Designing an antibody Fv against a bacterial glutaredoxin family protein

Target sequence: MPDAVIVYSQEGCPPCGAVKEYLTRRGVPFVVKDIGRDVSARNEFLRKGFRGTPVVLVGDEAIVGFDRARIDRALLRQPRGEQAKTPVDIVW

Starting heavy (VH) and light (VL) chains, each numbered sequentially: VH: QVQLQQSAAELARPGASVKMSCKASGYTSTDNGFHWVKQRPGQGLEWIGYIFPDLGLIEYNQNFKDKTTLTADKSSSTAYMQLNSLTSEDSAVYYCARDKGDITAAYWGQGTLVTVSA VL: DIVLTQSPASLAVSLGQRATISCRASESLSSGSDKYLNWFQQTPGQPPKLLIYGASKLQSGVPARFSGSGSGTDFSLNIHPMEEDDTAMYFCQQSKYMPLTFGGGTKLEIK

A model of the two together, with the target as the first chain:
């Protein structure tokens, strides 16, 4: 089944903050990948063809920007009970 | 073949600001960002920051965040660095370098010498 | 910030012999199979020149007598055979996290 929800993010990105806040309020575990400071995250982001933040990756569905309806729909396709660990990059 | 042409040497007084440029030209298979590096005479290399205009990414070394402003013009493949509130500690050669696509400074300009004298 | 410690600070090597320069990082520079360590050469009055990226990958136009190795926190630059044109400063650089940081440099000269 799909891995944890991934949020590709960077500094100075208000919709990135909005996505993280939304997922937190919904109790959805997620991992933040900072493409400005983390070079491996940046390289991964570009290899996947992404060109702007935020991108919310739910399974293999990539949702560009803060698109609540698409995020909600993608989350409904995931089995309940799967969660990301709390990594050092999670922003609360 | 990537070529980087940096602007001419600057002579400035303490407290002034200078703005230098770095124009990339030649064949590039990827359009990538610019690094800036400081080197004082006889000293090592100090990374100032990175600007990647396509992603709107600007990353500064914290030591330079209040000293420098990085900007770029995508249409002319030119990066700029402004140094503010100059002191004698800012006297150095400033290099720009073109990234090869994976945060690797592969192609370097000739450097811009900044001399700050009272 | 990731600190890079180069050793030795200065090294003299006879023509044709092997030069080895070490770089130790304060934290791992590996991520999966990727290694975020670069080597630069600088002669006086010139900009730095990229020799090795990804710990061991040779930059285009750089002679095969240059090689890099290592992983995790320990890396080496090897030059064999040593030639007169190799007299220069050598710097390692990490590119795993910003700010990017350089080692203090190693002066290499002919014995």
């Amino acid at each position: 089944m799909p891995d944890a929800v991934i949020v590709y993010s960077q500094e100075g990105c208000p919709p990135c903050g909005a996505v993280k806040e939304y997922l937190t309020r919904r109790g959805v575990p997620f991992v933040v990948k900072d493409i400005g400071r983390d070079v491996s995250a940046r390289n991964e982001f570009l290899r996947k063809g992404f060109r702007g933040t935020p991108v919310v990756l739910v399974g293999d569905e990539a949702i560009v920007g803060f698109d609540r309806a698409r995020i909600d729909r993608a989350l409904l396709r995931q089995p309940r009970g799967e969660q990301a660990k709390t990594p050092v990059d999670i922003v609360w | 073949q990537v070529q980087l042409q940096q602007s001419a040497a600057e002579l400035a007084r303490p407290g002034a600001s200078v703005k230098m440029s770095c124009k990339a030209s030649g064949y590039t298979s990827t359009d990538n960002g610019f690094h800036w590096v400081k080197q004082r005479p006889g000293q090592g290399l100090e990374w100032i920051g990175y600007i990647f205009p396509d992603l709107g990414l600007i990353e500064y070394n914290q030591n330079f965040k209040d000293k420098t402003t990085l900007t770029a013009d995508k249409s002319s493949s030119t990066a700029y660095m402004q140094l503010n509130s100059l002191t004698s500690e800012d006297s150095a050669v400033y290099y720009c370098a073109r990234d090869k696509g994976d945060i690797t400074a592969a192609y370097w300009g000739q450097g811009t010498l900044v001399t700050v004298s009272a | 910030d990731i600190v890079l410690t180069q050793s030795p600070a200065s090294l003299a090597v006879s023509l044709g012999q092997r030069a080895t320069i070490s770089c130790r990082a304060s934290e791992s520079l590996s991520s999966g199979s990727d290694k975020y360590l670069n080597w630069f050469q600088q002669t006086p009055g010139q900009p730095p020149k990229l020799l090795i990226y990804g710990a061991s990958k040779l930059q285009s136009g750089v002679p095969a007598r240059f090689s890099g190795s290592g992983s995790g926190t320990d890396f080496s630059l090897n030059i064999h055979p040593m030639e007169e044109d190799d007299t220069a400063m050598y710097f390692c650089q990490q590119s795993k996290y910003m700010p990017l940081t350089f080692g203090g440099g190693t002066k290499l000269e002919i014995k």

Every structure here is a prediction, and each binding outcome is computed from the modelled interface rather than measured.

1. Problem: How do heavy D102G, light Y36R and light Y97F compare with the starting design? Solution: Predicted binding is reduced. Originally, heavy D102 grazes target V39, R42 and N43, light Y36 rests against target V39 and S40, and light Y97 against target D38. The mutant cannot be placed reliably, so its contacts offer no explanation.

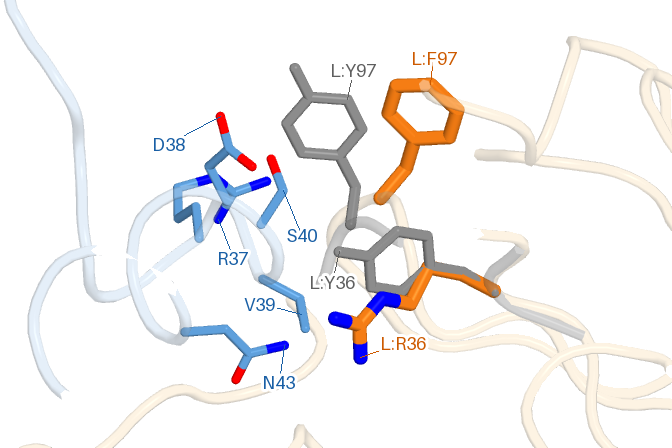
Light Y36R and Y97F overlaid on the earlier pose near target R37 to S40, with old side chains gray, new ones orange and target residues blue. In every panel, a dashed line is a polar contact in that particular model; a bond that most other predictions lack is treated as absent in the text.

2. Problem: What happens with heavy E59I and light Y97I? Solution: The calculation strongly favors this mutant, which becomes the running best. Heavy I59 keeps the contact with target G36, while light I97 meets target R37 as well as D38. Elsewhere, heavy F52 reaches target L46 and heavy D99 forms a salt bridge with target R42. Nonpolar side chains may fit this target loop better, although neither mutation is isolated.

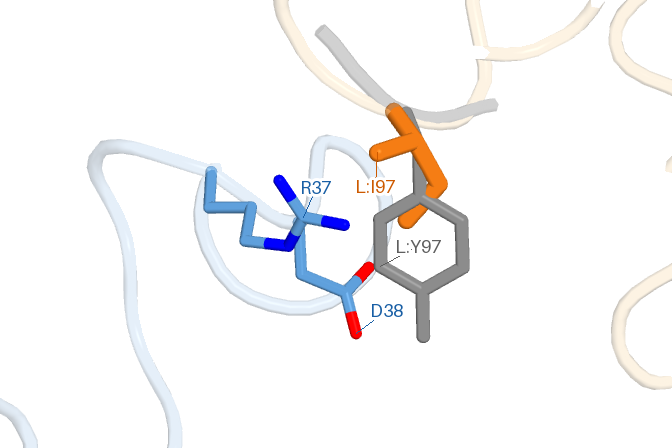
Light Y97I beside target R37 and D38.

3. Problem: What is the effect of heavy D102Q, heavy I103H and light Y36D? Solution: They are expected to reduce affinity sharply, and no dependable pose emerges. Heavy D102 makes only glancing contact, but heavy I103 and light Y36 both lie against target V39. More polar replacements may suit that valine poorly.

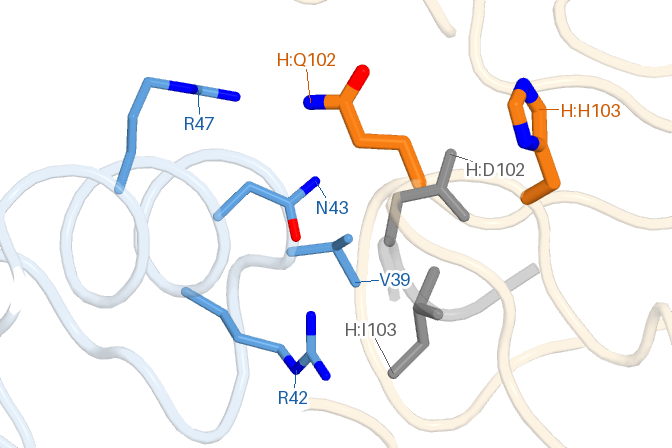
Heavy I103H and D102Q overlaid on the earlier pose near target V39, R42, N43 and R47.

4. Problem: How does the running best respond to heavy D31Y, L55Y and D102N? Solution: Predicted binding is greatly reduced, with the pose uncertain. Tyrosine cannot reproduce the salt bridge from heavy D31 to target R51, and may be too bulky where heavy L55 nestles against target F45, L46 and R51. Heavy D102N removes another negative charge near target R42.

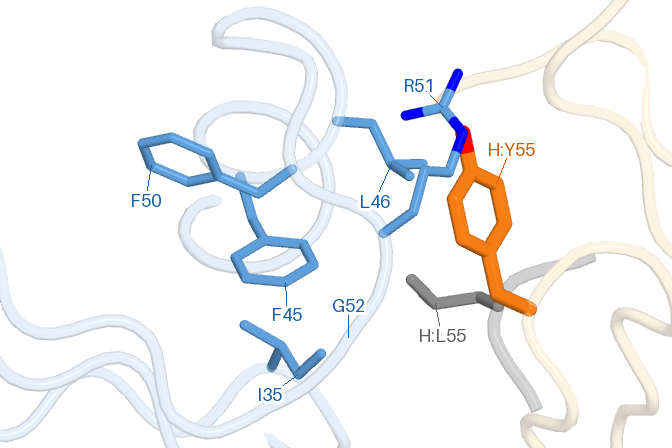
Heavy L55Y overlaid on the earlier pose near target F45, L46 and R51.

5. Problem: What follows from heavy F52D, heavy I59E and light M98F? Solution: The calculation strongly disfavors them and finds no reliable pose. Charges replace the nonpolar groups touching target L46 (heavy F52) and G36 (heavy I59), a plausible cost. Light M98 hydrogen-bonds to target R37 through its backbone, which a rigid ring might displace.

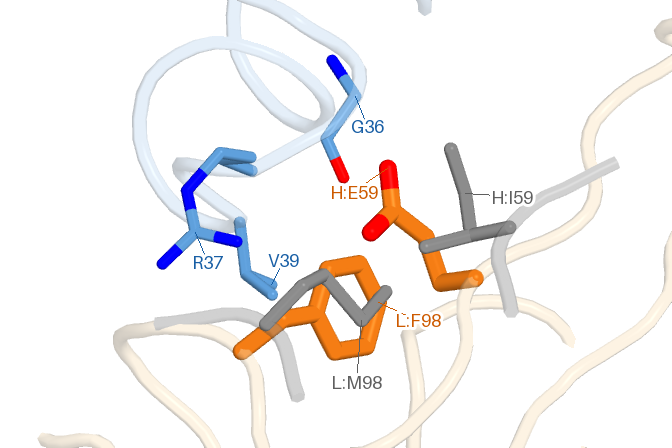
Light M98F and heavy I59E near target G36, R37 and V39.

6. Problem: How do heavy Y50F, heavy L55I and light Y36F fare? Solution: A large reduction in affinity is expected. Heavy Y50F removes the hydroxyl that presumably hydrogen-bonds to target R42. The other mutations alter the side chains against target F45, L46 and R51 (heavy L55) and target V39 and S40 (light Y36). With the pose unresolved, the cause stays open.

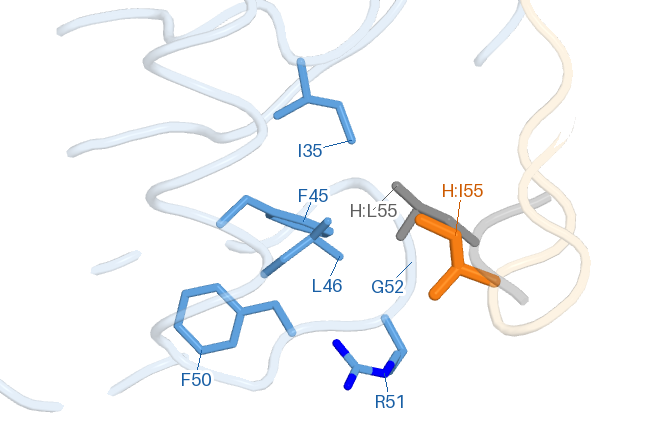
Heavy L55I near target F45, L46 and R51.

7. Problem: What do heavy F52D, heavy I103Y and light I97Y do? Solution: Predicted binding is much reduced, and placement is unreliable. Heavy F52 again gives up the ring that meets target L46. Tyrosines may also crowd the places where heavy I103 touches target V39 and R42 and light I97 touches target R37 and D38.

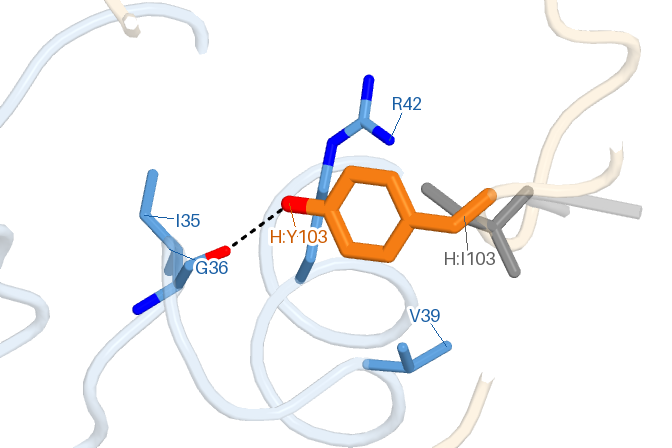
Heavy I103Y near target V39 and R42.

8. Problem: What comes of heavy Y50Q, heavy D102E and light Y36S? Solution: Predicted binding is improved, making this the running best. Where heavy D102 only skimmed the surface, the longer E102 lies against target N43 and forms a salt bridge with target R47, a plausible source of the gain. Heavy Q50 retains the hydrogen bond to target R42. Light S36 and heavy I103 lose their close contacts, heavy F52 shifts from target L46 to R42, and light M98 picks up target G36 and V39.

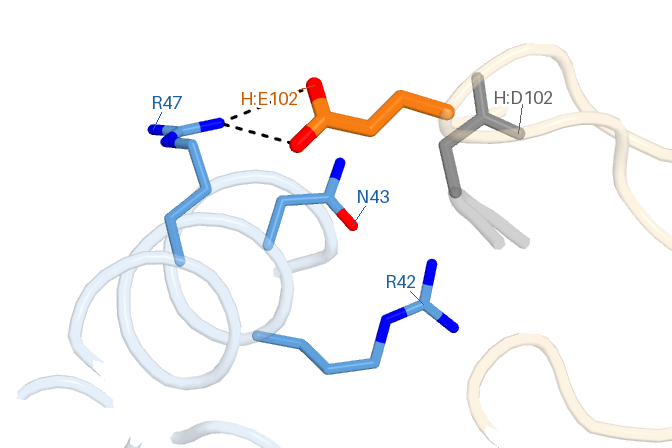
Heavy D102E beside target R42, N43 and R47.

9. Problem: How does a mutant with heavy Q50Y, heavy L57I and light S36Y compare? Solution: It is strongly disfavored by the calculation. In the running best, heavy Q50 hydrogen-bonds to target R42, heavy L57 brushes target Q10, and light S36 has no lasting contact. The mutant has no trustworthy pose, so the returning tyrosines cannot be judged individually.

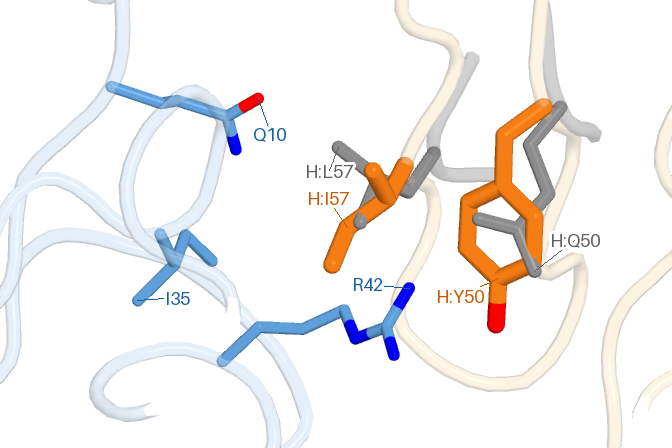
Heavy L57I and Q50Y overlaid on the earlier pose near target Q10, I35 and R42.

10. Problem: What results from heavy G33N, heavy F52N and light S36Y? Solution: These mutations are expected to reduce affinity greatly. Light Y36 regains target V39 and S40, and heavy N33 just reaches target R42. However, heavy N52 loses the contact that F52 makes with that arginine, and light M98 releases target G36 and V39. The missing ring may matter, since aromatics pair well with arginine.

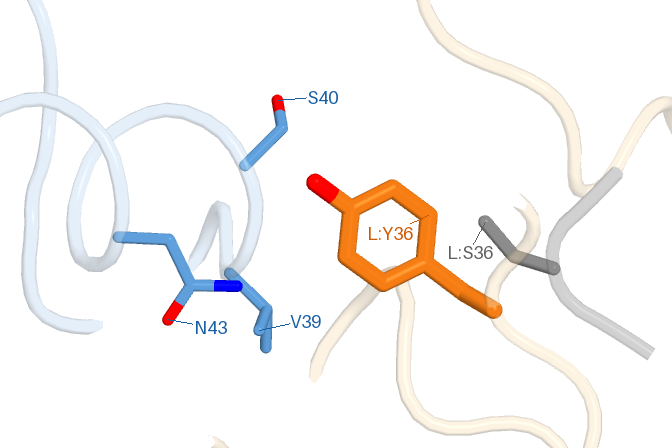
Light S36Y beside target V39, S40 and N43.

11. Problem: What changes with light K96R and I97P? Solution: Predicted binding is sharply reduced. Light R96 preserves the backbone hydrogen bond with target V39, while light P97 keeps only the R37 part of I97's faint contact with target R37, D38 and V39. Such small differences explain little, though proline may strain a loop that binds through its backbone.

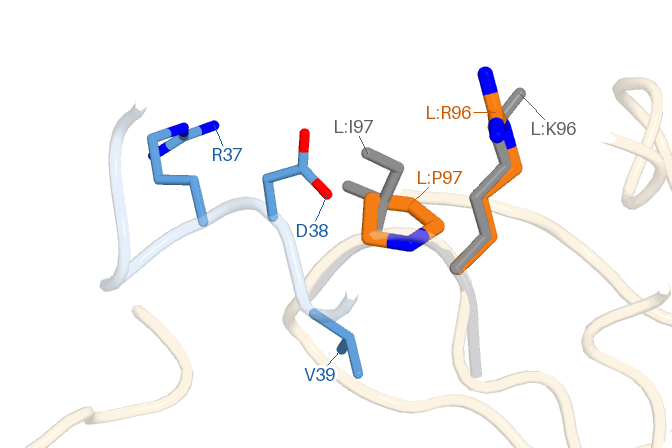
Light K96R and I97P beside target R37, D38 and V39.

12. Problem: What do heavy G33N and L57I do together? Solution: Predicted binding is essentially unchanged, and the running best stays. Heavy position 33 remains out of steady contact, while heavy I57 settles against target F45 instead of brushing Q10. Heavy F52 gains target L46 and light M98 gains target R42, without evident benefit.

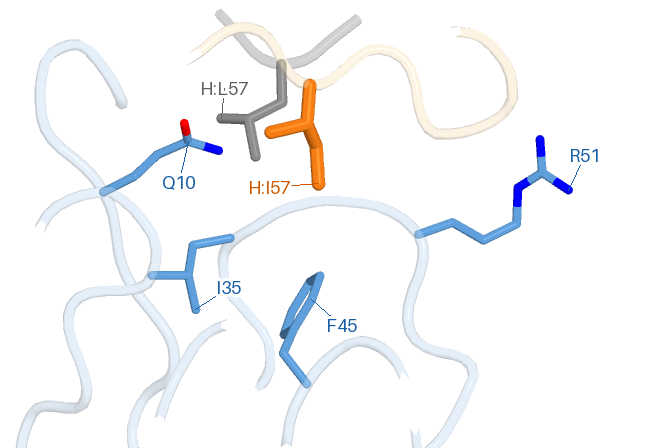
Heavy L57I near target Q10, I35 and F45.

13. Problem: How do heavy I59Q, light K96G and light I97W perform? Solution: The calculation disfavors them heavily and yields no dependable pose. Heavy I59Q puts a polar group by target G36. Glycine may loosen the backbone where light K96 bonds to target V39, and tryptophan adds bulk where light I97 only skims the target.

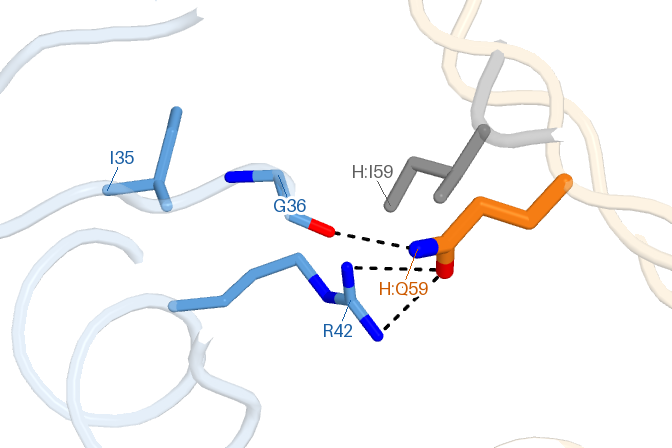
Heavy I59Q near target I35, G36 and R42.

14. Problem: What happens when heavy G33N, Q50Y and L57I are combined? Solution: This mutant is expected to enhance affinity and becomes the running best. Heavy Y50 keeps the hydrogen bond to target R42 and also presses against it. Heavy I57 now meets target I35 and G36, while heavy N33 still has no steady partner. Heavy L55 gains target R42, heavy I59 gains target R37, and the heavy G56 backbone bonds to target Q10, though light M98 loses target G36 and V39. Only heavy Q50Y separates this from mutant 12, so tyrosine earns the credit in this background.

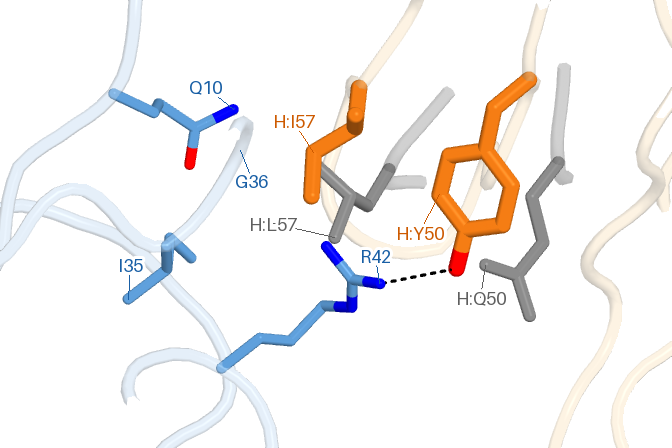
Heavy L57I and Q50Y beside target Q10, I35, G36 and R42.

15. Problem: What is the effect of light S36Y and S95N? Solution: Predicted binding is greatly reduced. Light Y36 again covers target V39 and S40, and light N95 grazes target V39 as serine did. Light D34 gains a salt bridge with target R47, but heavy L55 leaves target L46. The tyrosine may shift the target unfavorably in this background, although light S36Y is never tested alone.

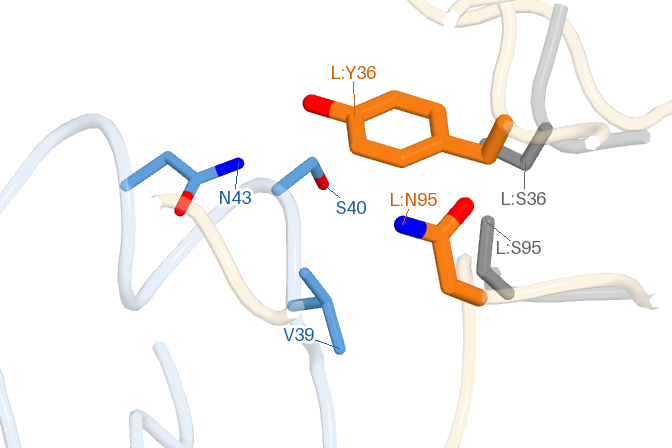
Light S36Y and S95N beside target V39, S40 and N43.

Mutant 14 is the overall best, strongly favored over the start and with a confidently predicted interface. It carries heavy G33N, L57I, E59I and D102E, and light Y36S and Y97I.

Final sequences: VH: QVQLQQSAAELARPGASVKMSCKASGYTSTDNNFHWVKQRPGQGLEWIGYIFPDLGIIIYNQNFKDKTTLTADKSSSTAYMQLNSLTSEDSAVYYCARDKGEITAAYWGQGTLVTVSA VL: DIVLTQSPASLAVSLGQRATISCRASESLSSGSDKSLNWFQQTPGQPPKLLIYGASKLQSGVPARFSGSGSGTDFSLNIHPMEEDDTAMYFCQQSKIMPLTFGGGTKLEIK

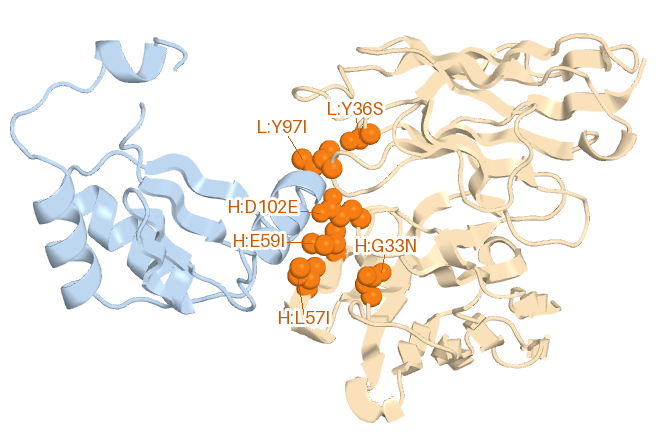
The final complex, with the target pale blue, the binder pale orange and side chains that differ from the start as orange spheres.

The predictions favor surrounding target R42 with a hydrogen-bonding tyrosine at heavy 50, an aromatic ring at heavy 52 and leucine at heavy 55, which also covers target L46 and R51. They favor isoleucines at heavy 57, heavy 59 and light 97 along target I35 to R37, and glutamate at heavy 102, long enough to reach target R47. Backbone hydrogen bonds complete the interface, from heavy L55 and G56 to target Q10, light K96 to target V39, and light M98 to target R37.

The calculation disfavors mutants with small polar residues at heavy 52, polar residues at heavy 59, or proline or aromatics at light 97. Once heavy E102 is present, it also disfavors every mutant restoring light Y36, even when that ring adds contacts. These mutations all come in combinations, so each individual preference remains an inference.